The binder covers a patch of a DUF4352 domain-containing protein from Gordonia where loops, strands and a short helical stretch meet. Neighboring tryptophan and phenylalanine side chains give one part of this surface an aromatic character. Small residues line the helical stretch, and another part offers aspartates and a further phenylalanine. The binder is a 64-residue minibinder that meets the patch with two helices.

Target sequence: MNAPVSDGAAGSFVVTSVETGIPAVGDYFTDTAQGAYTIITVTVTNTSNHSIDFNASEQHVRDASNRVFRVDGSATSLASDGDAGWFNDINPGNSVTVRLVFDMPKGSMPATIALRASGGRPALVALQ

Starting binder: SKEFLRRLASDSESLLGMLLDEIARMVERSGGSMSDEKIGRLLRMAVDIVVEFAEKRIAQYLAQ

This is the structural model for those sequences.
């Protein structure tokens, strides 16, 4: 965590925060977890010379029991501080910071996140 | 109950409106360079998010 991990092509990813045990996200209308939300903050930098996309729905977390979780799209949208958390266009040299929300069984320990931008292969980041 | 349905409808409309507004801003920032095909994909993704939201609320209601 807190260090760049490259996909070897266009994307560089820094995981800066992992929050667990969050029961709900949103303000005026809320999304409540079936288990508990894990919120992972990632800064995505486009290191190529062309635009790339970062689509929250393509990102996956594995827990310590090797169970795989996809992003919760509505929770991710509601947890966003900016215009969009669920989909971002990133111009060359630019970065975006997104909060990715996963609904995980209570007591689950997030172990790794597989991060992917358009056209790239997954970059694996340890969350401990 | 009637209150659940009213709240689900209201929240789903609000979420969809937020997502569509975000897509409109993306299109505006592109200066007209975003293809109709990409706009269509973004719109489908927004609808999928709203469906997921609604399905979660329904499951929670039925589990009560």
């Amino acid at each position: 965590m807190n260090a760049p991990v490259s996909d070897g092509a266009a994307g560089s990813f820094v995981v800066t925060s992992v929050e667990t045990g969050i029961p709900a996200v949103g303000d005026y209308f809320t999304d409540t977890a079936q288990g508990a939300y894990t919120i992972i903050t990632v800064t995505v930098t486009n290191t190529s010379n062309h635009s790339i996309d970062f689509n929250a729905s393509e990102q996956h977390v594995r827990d310590a029991s090797n169970r795989v979780f996809r992003v919760d799209g509505s929770a991710t949208s509601l947890a966003s501080d900016g215009d969009a958390g669920w989909f971002n266009d990133i111009n060359p040299g630019n970065s975006v910071t997104v909060r990715l929300v996963f609904d995980m069984p209570k007591g689950s320990m997030p172990a790794t996140i597989a991060l992917r931008a358009s056209g790239g292969r997954p970059a694996l980041v340890a969350l401990q | 109950s009637k209150e659940f349905l009213r709240r689900l409808a209201s929240d789903s409309e609000s979420l969809l409106g937020m997502l569509l507004d975000e897509i409109a801003r993306m299109v505006e920032r592109s200066g007209g360079s975003m293809s109709d095909e990409k706009i269509g994909r973004l719109l489908r993704m927004a609808v999928d998010i709203v469906v997921e939201f609604a399905e979660k609320r329904i499951a929670q209601y039925l589990a009560q």

All structures and binding effects here are predicted by computation, and none was measured in an experiment.

At the start, binder helix 1 runs from target Phe29 to target Trp86 and Phe87. Helix 2 runs back from that pair, over target Gly73 and Ser74, to target Asp31 and Asp72. Each candidate makes one or two changes to the parent, the best binder so far, and is compared with it.

## Candidate 1: positions 22 and 53

Changing glutamate 22 to asparagine and phenylalanine 53 to histidine is predicted to destabilize the complex. In the parent, Glu22 on helix 1 rests against target Ala84 and hydrogen-bonds to target Trp86, while Phe53 on helix 2 lies against target Asp31 and Ser74. The candidate cannot be placed reliably on the target. Shorter reach at 22 or a more polar ring at 53 could be responsible.

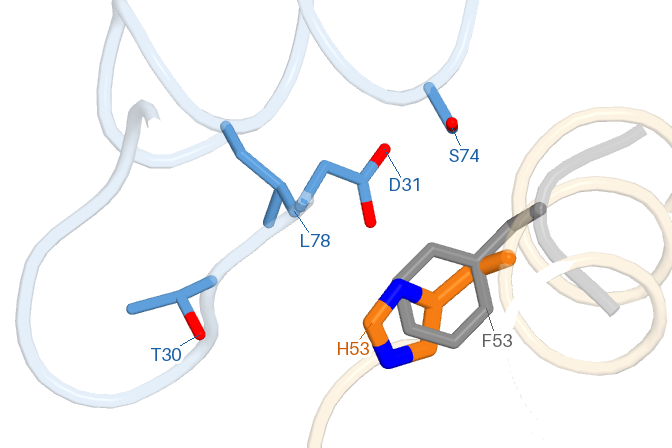
Phenylalanine 53 to histidine near target Asp31 and Ser74, with the old side chain gray, the new one orange and target residues blue. Throughout, dashed lines are the polar contacts of just the one model drawn; a bond that most other predictions lack is treated as absent in the text.

## Candidate 2: position 57

For arginine 57 to lysine, the predicted effect is positive. On helix 2, the arginine's hydrogen bond to the backbone of target Thr30 gives way to a salt bridge between the lysine and target Asp31. Binder Glu52 also ceases to sit close to the like-charged target Asp72. Better charge pairing plausibly explains the gain, and this candidate becomes the parent.

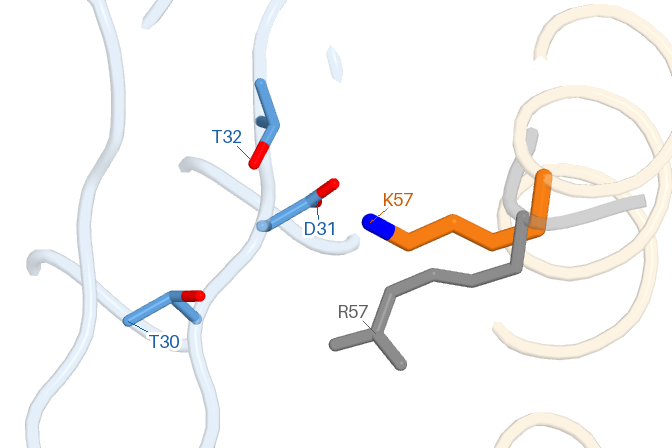
Arginine 57 to lysine beside target Thr30, Asp31 and Thr32.

## Candidate 3: position 52

Glutamate 52 to glycine is predicted to leave stability about the same. The glutamate, on helix 2, only grazes target Arg70, and glycine makes no lasting contact, so there seems little to lose. Contacts of binder Glu22 with target Ala84 and binder Arg29 with target Asp83 also disappear without evident cost. The parent is kept.

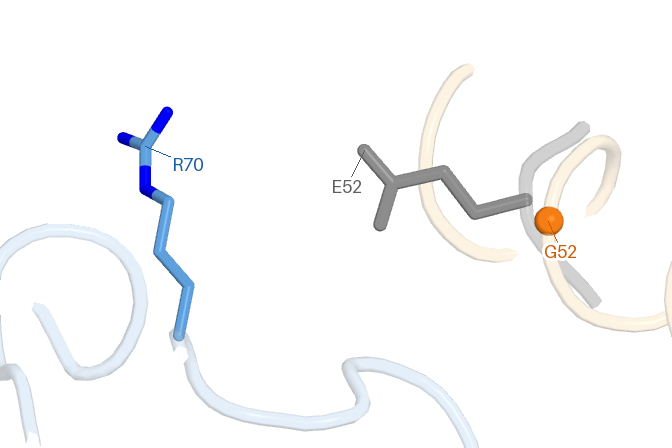
Glutamate 52 to glycine near target Arg70.

## Candidate 4: positions 15 and 22

Together, leucine 15 to arginine and glutamate 22 to lysine are predicted to destabilize the complex greatly. Binder Leu15 lies against target Phe29 and Ser74, whereas the arginine forms a salt bridge with target Asp83. The lysine hydrogen-bonds to the target backbone at Asp83 and Trp86 and touches target Phe87.

The whole binder shifts. Its Phe4 and Leu8 now meet target Phe29, while its Met18 leaves target Ser77 and its Ile23 leaves target Trp86. The added positive charge may draw helix 1 out of place, so that new contacts come at the expense of better ones.

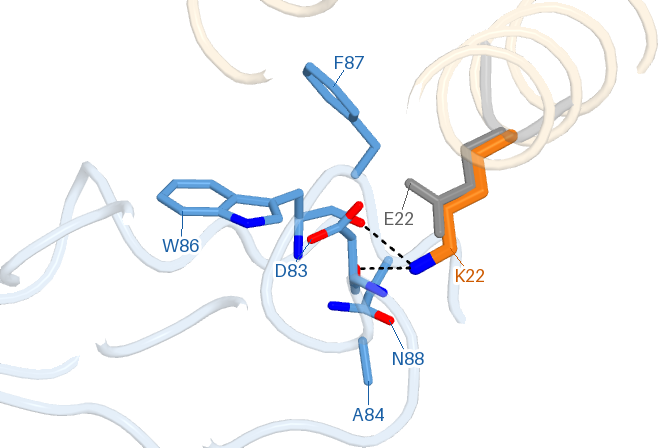
Glutamate 22 to lysine near target Asp83, Trp86 and Phe87, with the old binder laid onto the new pose.

## Candidate 5: position 42

Leucine 42 to proline has a strongly negative predicted effect. Both residues touch target Trp86 and Phe87, although binder Lys38 loses its contact with that phenylalanine. The likelier cause lies in the backbone: proline lacks the amide hydrogen needed for helical hydrogen bonding and may distort helix 2.

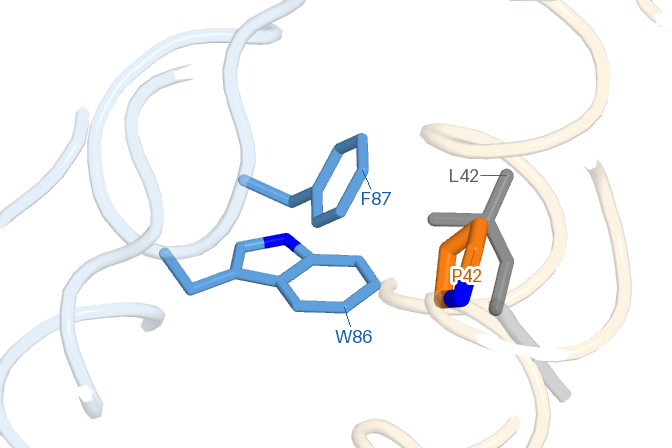
Leucine 42 to proline against target Trp86 and Phe87.

## Candidate 6: positions 18 and 56

With methionine 18 to glycine and lysine 56 to histidine, the predicted effect is large and negative. Binder Met18 covers target Ser77 and Leu78. Binder Lys56 forms salt bridges with target Asp31 and Asp72 and a hydrogen bond with target Tyr37. No dependable binding arrangement emerges for the candidate. Glycine removes a packing side chain, and histidine is shorter than lysine and mostly uncharged, so either change could do harm.

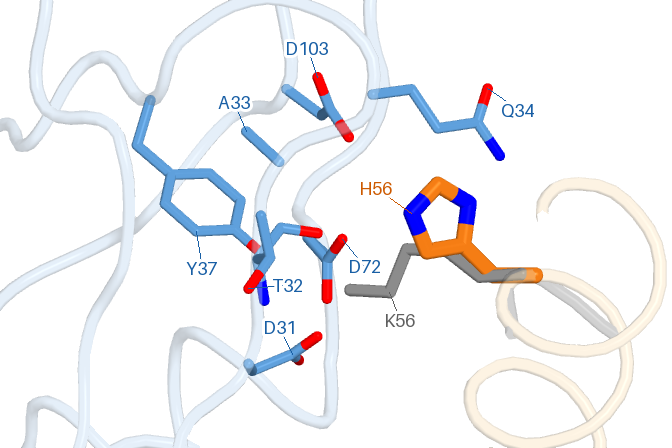
Lysine 56 to histidine near target Asp31, Tyr37 and Asp72, with the candidate laid onto the parent's pose.

## Candidate 7: position 42

Changing leucine 42 to methionine is predicted to destabilize the complex severely. Methionine keeps the contact with target Phe87 but loses target Trp86. Farther off, binder Met18 leaves target Ser77 and binder Phe53 leaves target Asp31. Hydrophobicity alone is apparently insufficient here, and leucine's branched shape may be what fits both rings.

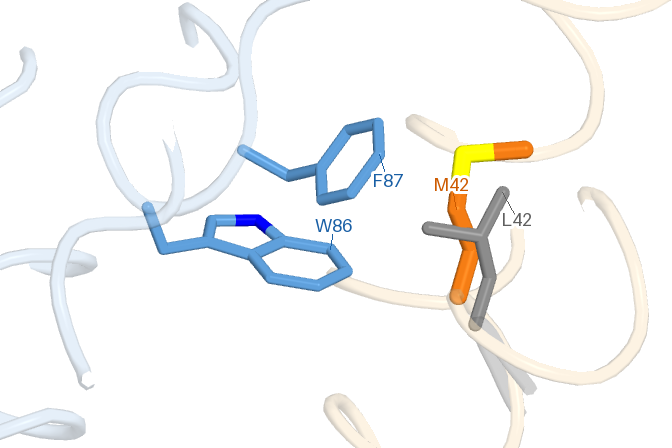
Leucine 42 to methionine beside target Trp86 and Phe87.

## Candidate 8: position 15

The predicted effect of leucine 15 to asparagine is strongly negative. The parent's leucine sits against target Phe29 and Ser74, while the candidate's placement is too uncertain to assign contacts. This single change isolates position 15 and suggests that it needs a nonpolar side chain, whether to cover the target or to support the binder's own fold.

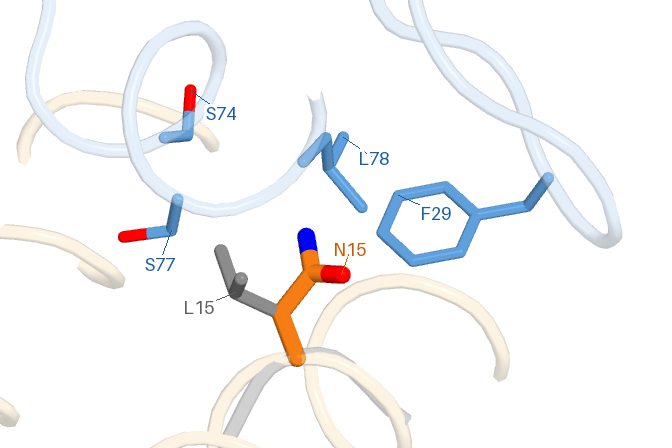
Leucine 15 to asparagine near target Phe29 and Ser74, with the candidate laid onto the parent's pose.

## Candidate 9: position 26

Methionine 26 to tyrosine is predicted to destabilize the complex. On helix 1, the tyrosine preserves methionine's contact with target Phe87 and adds a hydrogen bond to target Asp89. However, binder Leu19 loses target Trp86, and binder Glu22 switches its hydrogen bond to that tryptophan's backbone. The bulky ring may disturb its neighbors by more than the new bond repays.

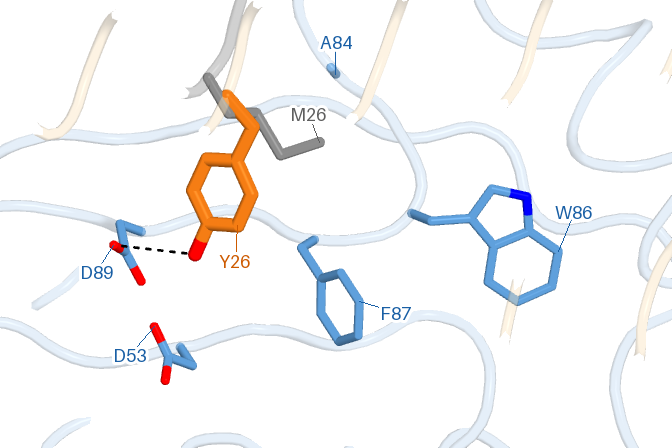
Methionine 26 to tyrosine near target Trp86, Phe87 and Asp89.

## Candidate 10: position 46

For alanine 46 to serine, the predicted effect is negative. Either residue only brushes target Trp86, so the local contacts do not explain the result. Binder Arg29 loses its salt bridge to target Asp83, but that also happens harmlessly in candidate 3. Serine's polarity or lower helix propensity may be unwelcome in helix 2.

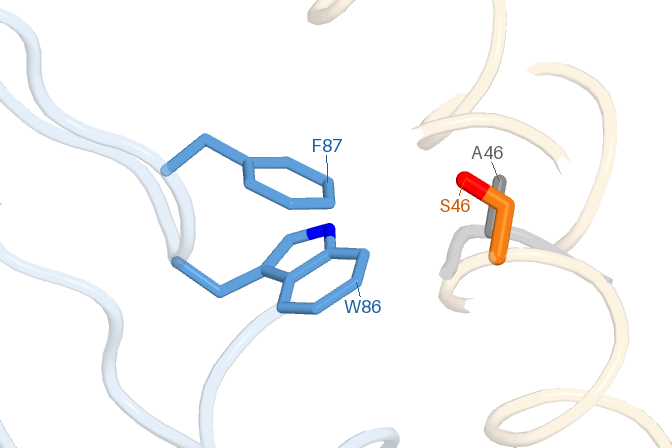
Alanine 46 to serine near target Trp86 and Phe87.

## Candidate 11: position 42

Leucine 42 to glutamate is predicted to destabilize the complex greatly. The glutamate touches target Phe87 but gives up leucine's contact with target Trp86, and binder Leu15 parts from target Phe29. As with methionine, the fit against the tryptophan seems to matter, and placing a charge against aromatic rings probably adds a cost.

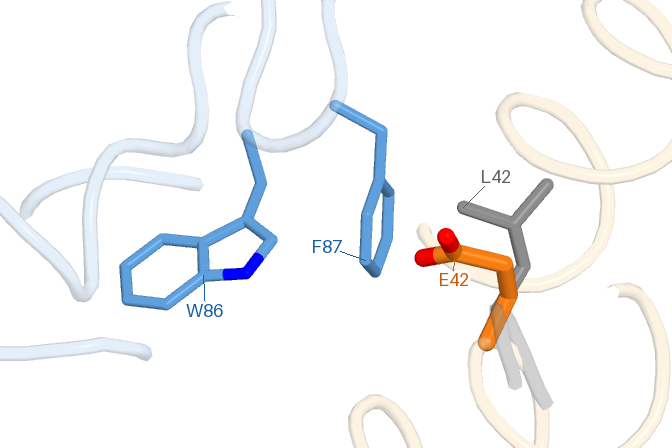
Leucine 42 to glutamate beside target Trp86 and Phe87.

## Candidate 12: position 60

Changing glutamine 60 to serine has a negative predicted effect. Near the end of helix 2, the glutamine hydrogen-bonds to the backbone of target Thr32 and leans on target Gln34. Serine holds no consistent contact, presumably because it is too short to reach this loop.

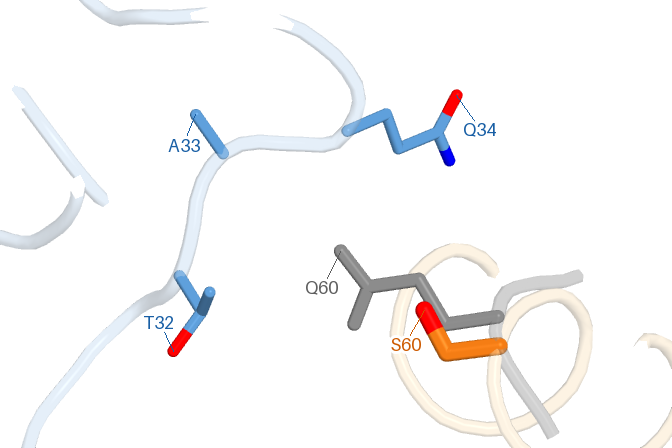
Glutamine 60 to serine near target Thr32, Ala33 and Gln34.

## Candidate 13: positions 19 and 22

Leucine 19 to phenylalanine, combined with glutamate 22 to phenylalanine, is predicted to destabilize the complex severely. Both parent residues engage target Trp86, the leucine by packing and the glutamate by a hydrogen bond. The candidate has no trustworthy docked structure. Crowding around the tryptophan and loss of the hydrogen bond are both plausible causes.

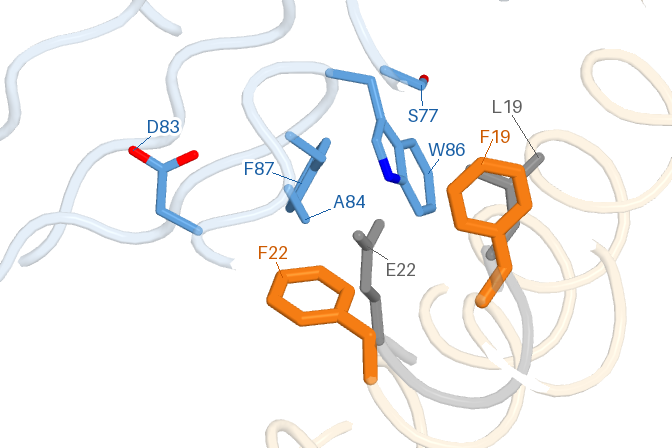
Leucine 19 and glutamate 22 each changed to phenylalanine, near target Ser77, Ala84 and Trp86.

## Candidate 14: positions 36 and 52

Aspartate 36 to glutamate and glutamate 52 to glycine are together predicted to stabilize the complex. Position 36, early in helix 2, makes no persistent target contact before or after, and position 52 loses only its glancing touch on target Arg70. The contacts therefore do not explain the gain.

Because the glycine alone is neutral in candidate 3, the benefit seems to depend on binder Glu36, by itself or in combination. Glutamate's greater helix propensity is one possible reason. This candidate becomes the parent, carrying both changes along with Lys57.

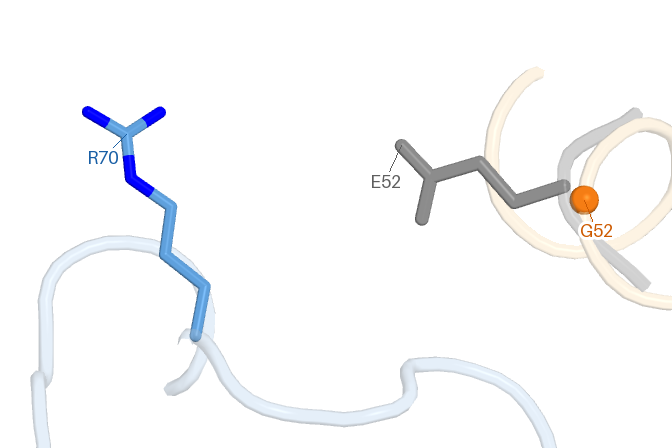
Glutamate 52 to glycine, shown with target Arg70.

## Candidate 15: positions 19 and 42

For leucine 19 to phenylalanine with leucine 42 to tyrosine, the predicted effect is strongly negative. The parent's leucines meet target Trp86 from different helices, and its Leu42 also touches target Phe87. The new contacts are unknown because the candidate's position is unresolved. Larger rings may overfill the space, though neither change can be blamed individually.

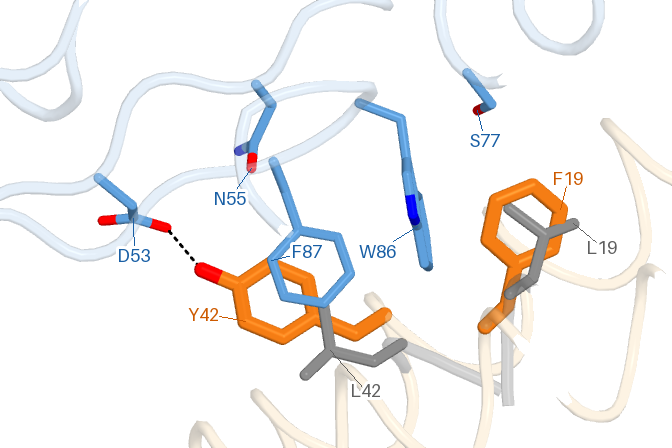
Leucine 19 to phenylalanine and leucine 42 to tyrosine around target Trp86 and Phe87.

## Candidate 16: position 49

Isoleucine 49 to alanine is predicted to destabilize the complex greatly. From the middle of helix 2, the isoleucine spans target Gly73, Ser74 and Trp86. With alanine, no convincing binding mode is found. Small target residues probably leave space here that the binder must fill, and a methyl group falls short.

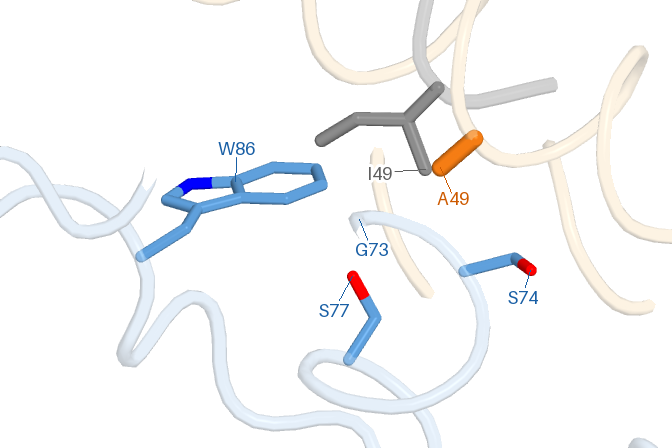
Isoleucine 49 to alanine near target Gly73, Ser74 and Trp86.

## Candidate 17: positions 38 and 49

Lysine 38 to phenylalanine and isoleucine 49 to leucine have a large negative predicted effect. Binder Lys38 lies along target Phe87 and forms a salt bridge with target Asp89, while binder Ile49 covers target Gly73, Ser74 and Trp86. The candidate cannot be positioned with confidence. Phenylalanine cannot form the salt bridge, and leucine branches differently from isoleucine, but their effects cannot be separated.

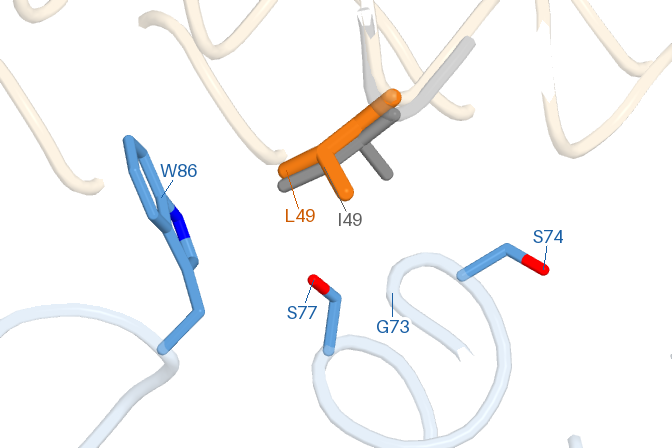
Isoleucine 49 to leucine near target Gly73, Ser74 and Trp86, with the candidate laid onto the parent's pose.

## The resulting binder

The best design is candidate 14, which differs from the start by aspartate 36 to glutamate, glutamate 52 to glycine and arginine 57 to lysine. Its complex is predicted to be far more stable than the starting one, and its interface is modelled with confidence.

Final binder: SKEFLRRLASDSESLLGMLLDEIARMVERSGGSMSEEKIGRLLRMAVDIVVGFAEKKIAQYLAQ

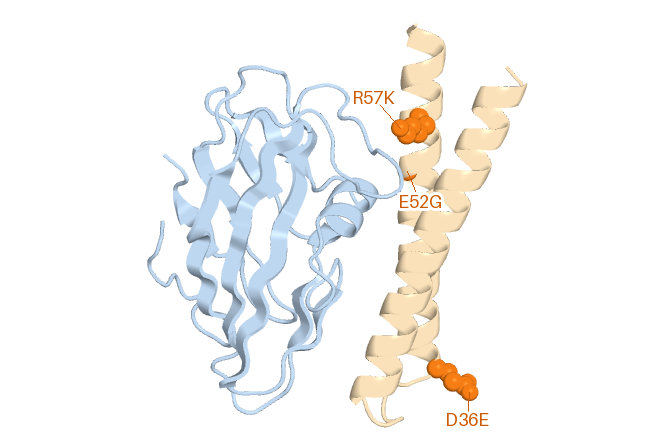
The whole final complex, with the target pale blue, the binder pale orange and the side chains that differ from the start as orange spheres.

## What this target wants

The predictions favor closely fitted, nonaromatic hydrophobic side chains around target Trp86 and Phe87, supplied by binder Leu19, Ile23, Met26, Leu42, Met45 and Ile49. The evidence is clearest for leucine at 42 and for isoleucine's bulk at 49. They also favor binder Ala46 and Leu15, although that leucine has no steady target contact in the final model. Binder Met18, Glu22 and Phe53 contribute contacts too, but are changed only in pairs, so their individual importance is uncertain.

Near target Asp31 and Asp72, the predictions favor long polar side chains on the binder: Lys56 to pair with both aspartates, and Lys57 and Gln60 to reach the target's loop backbone. At the other end, binder Lys38 pairs with target Asp89.

The predictions argue against proline or charge at binder position 42, polar residues at 15 and 46, shortened side chains at 49 and 60, and extra aromatic rings beside the target's aromatic pair. A new hydrogen bond or salt bridge is not expected to help if it displaces the packing around target Trp86.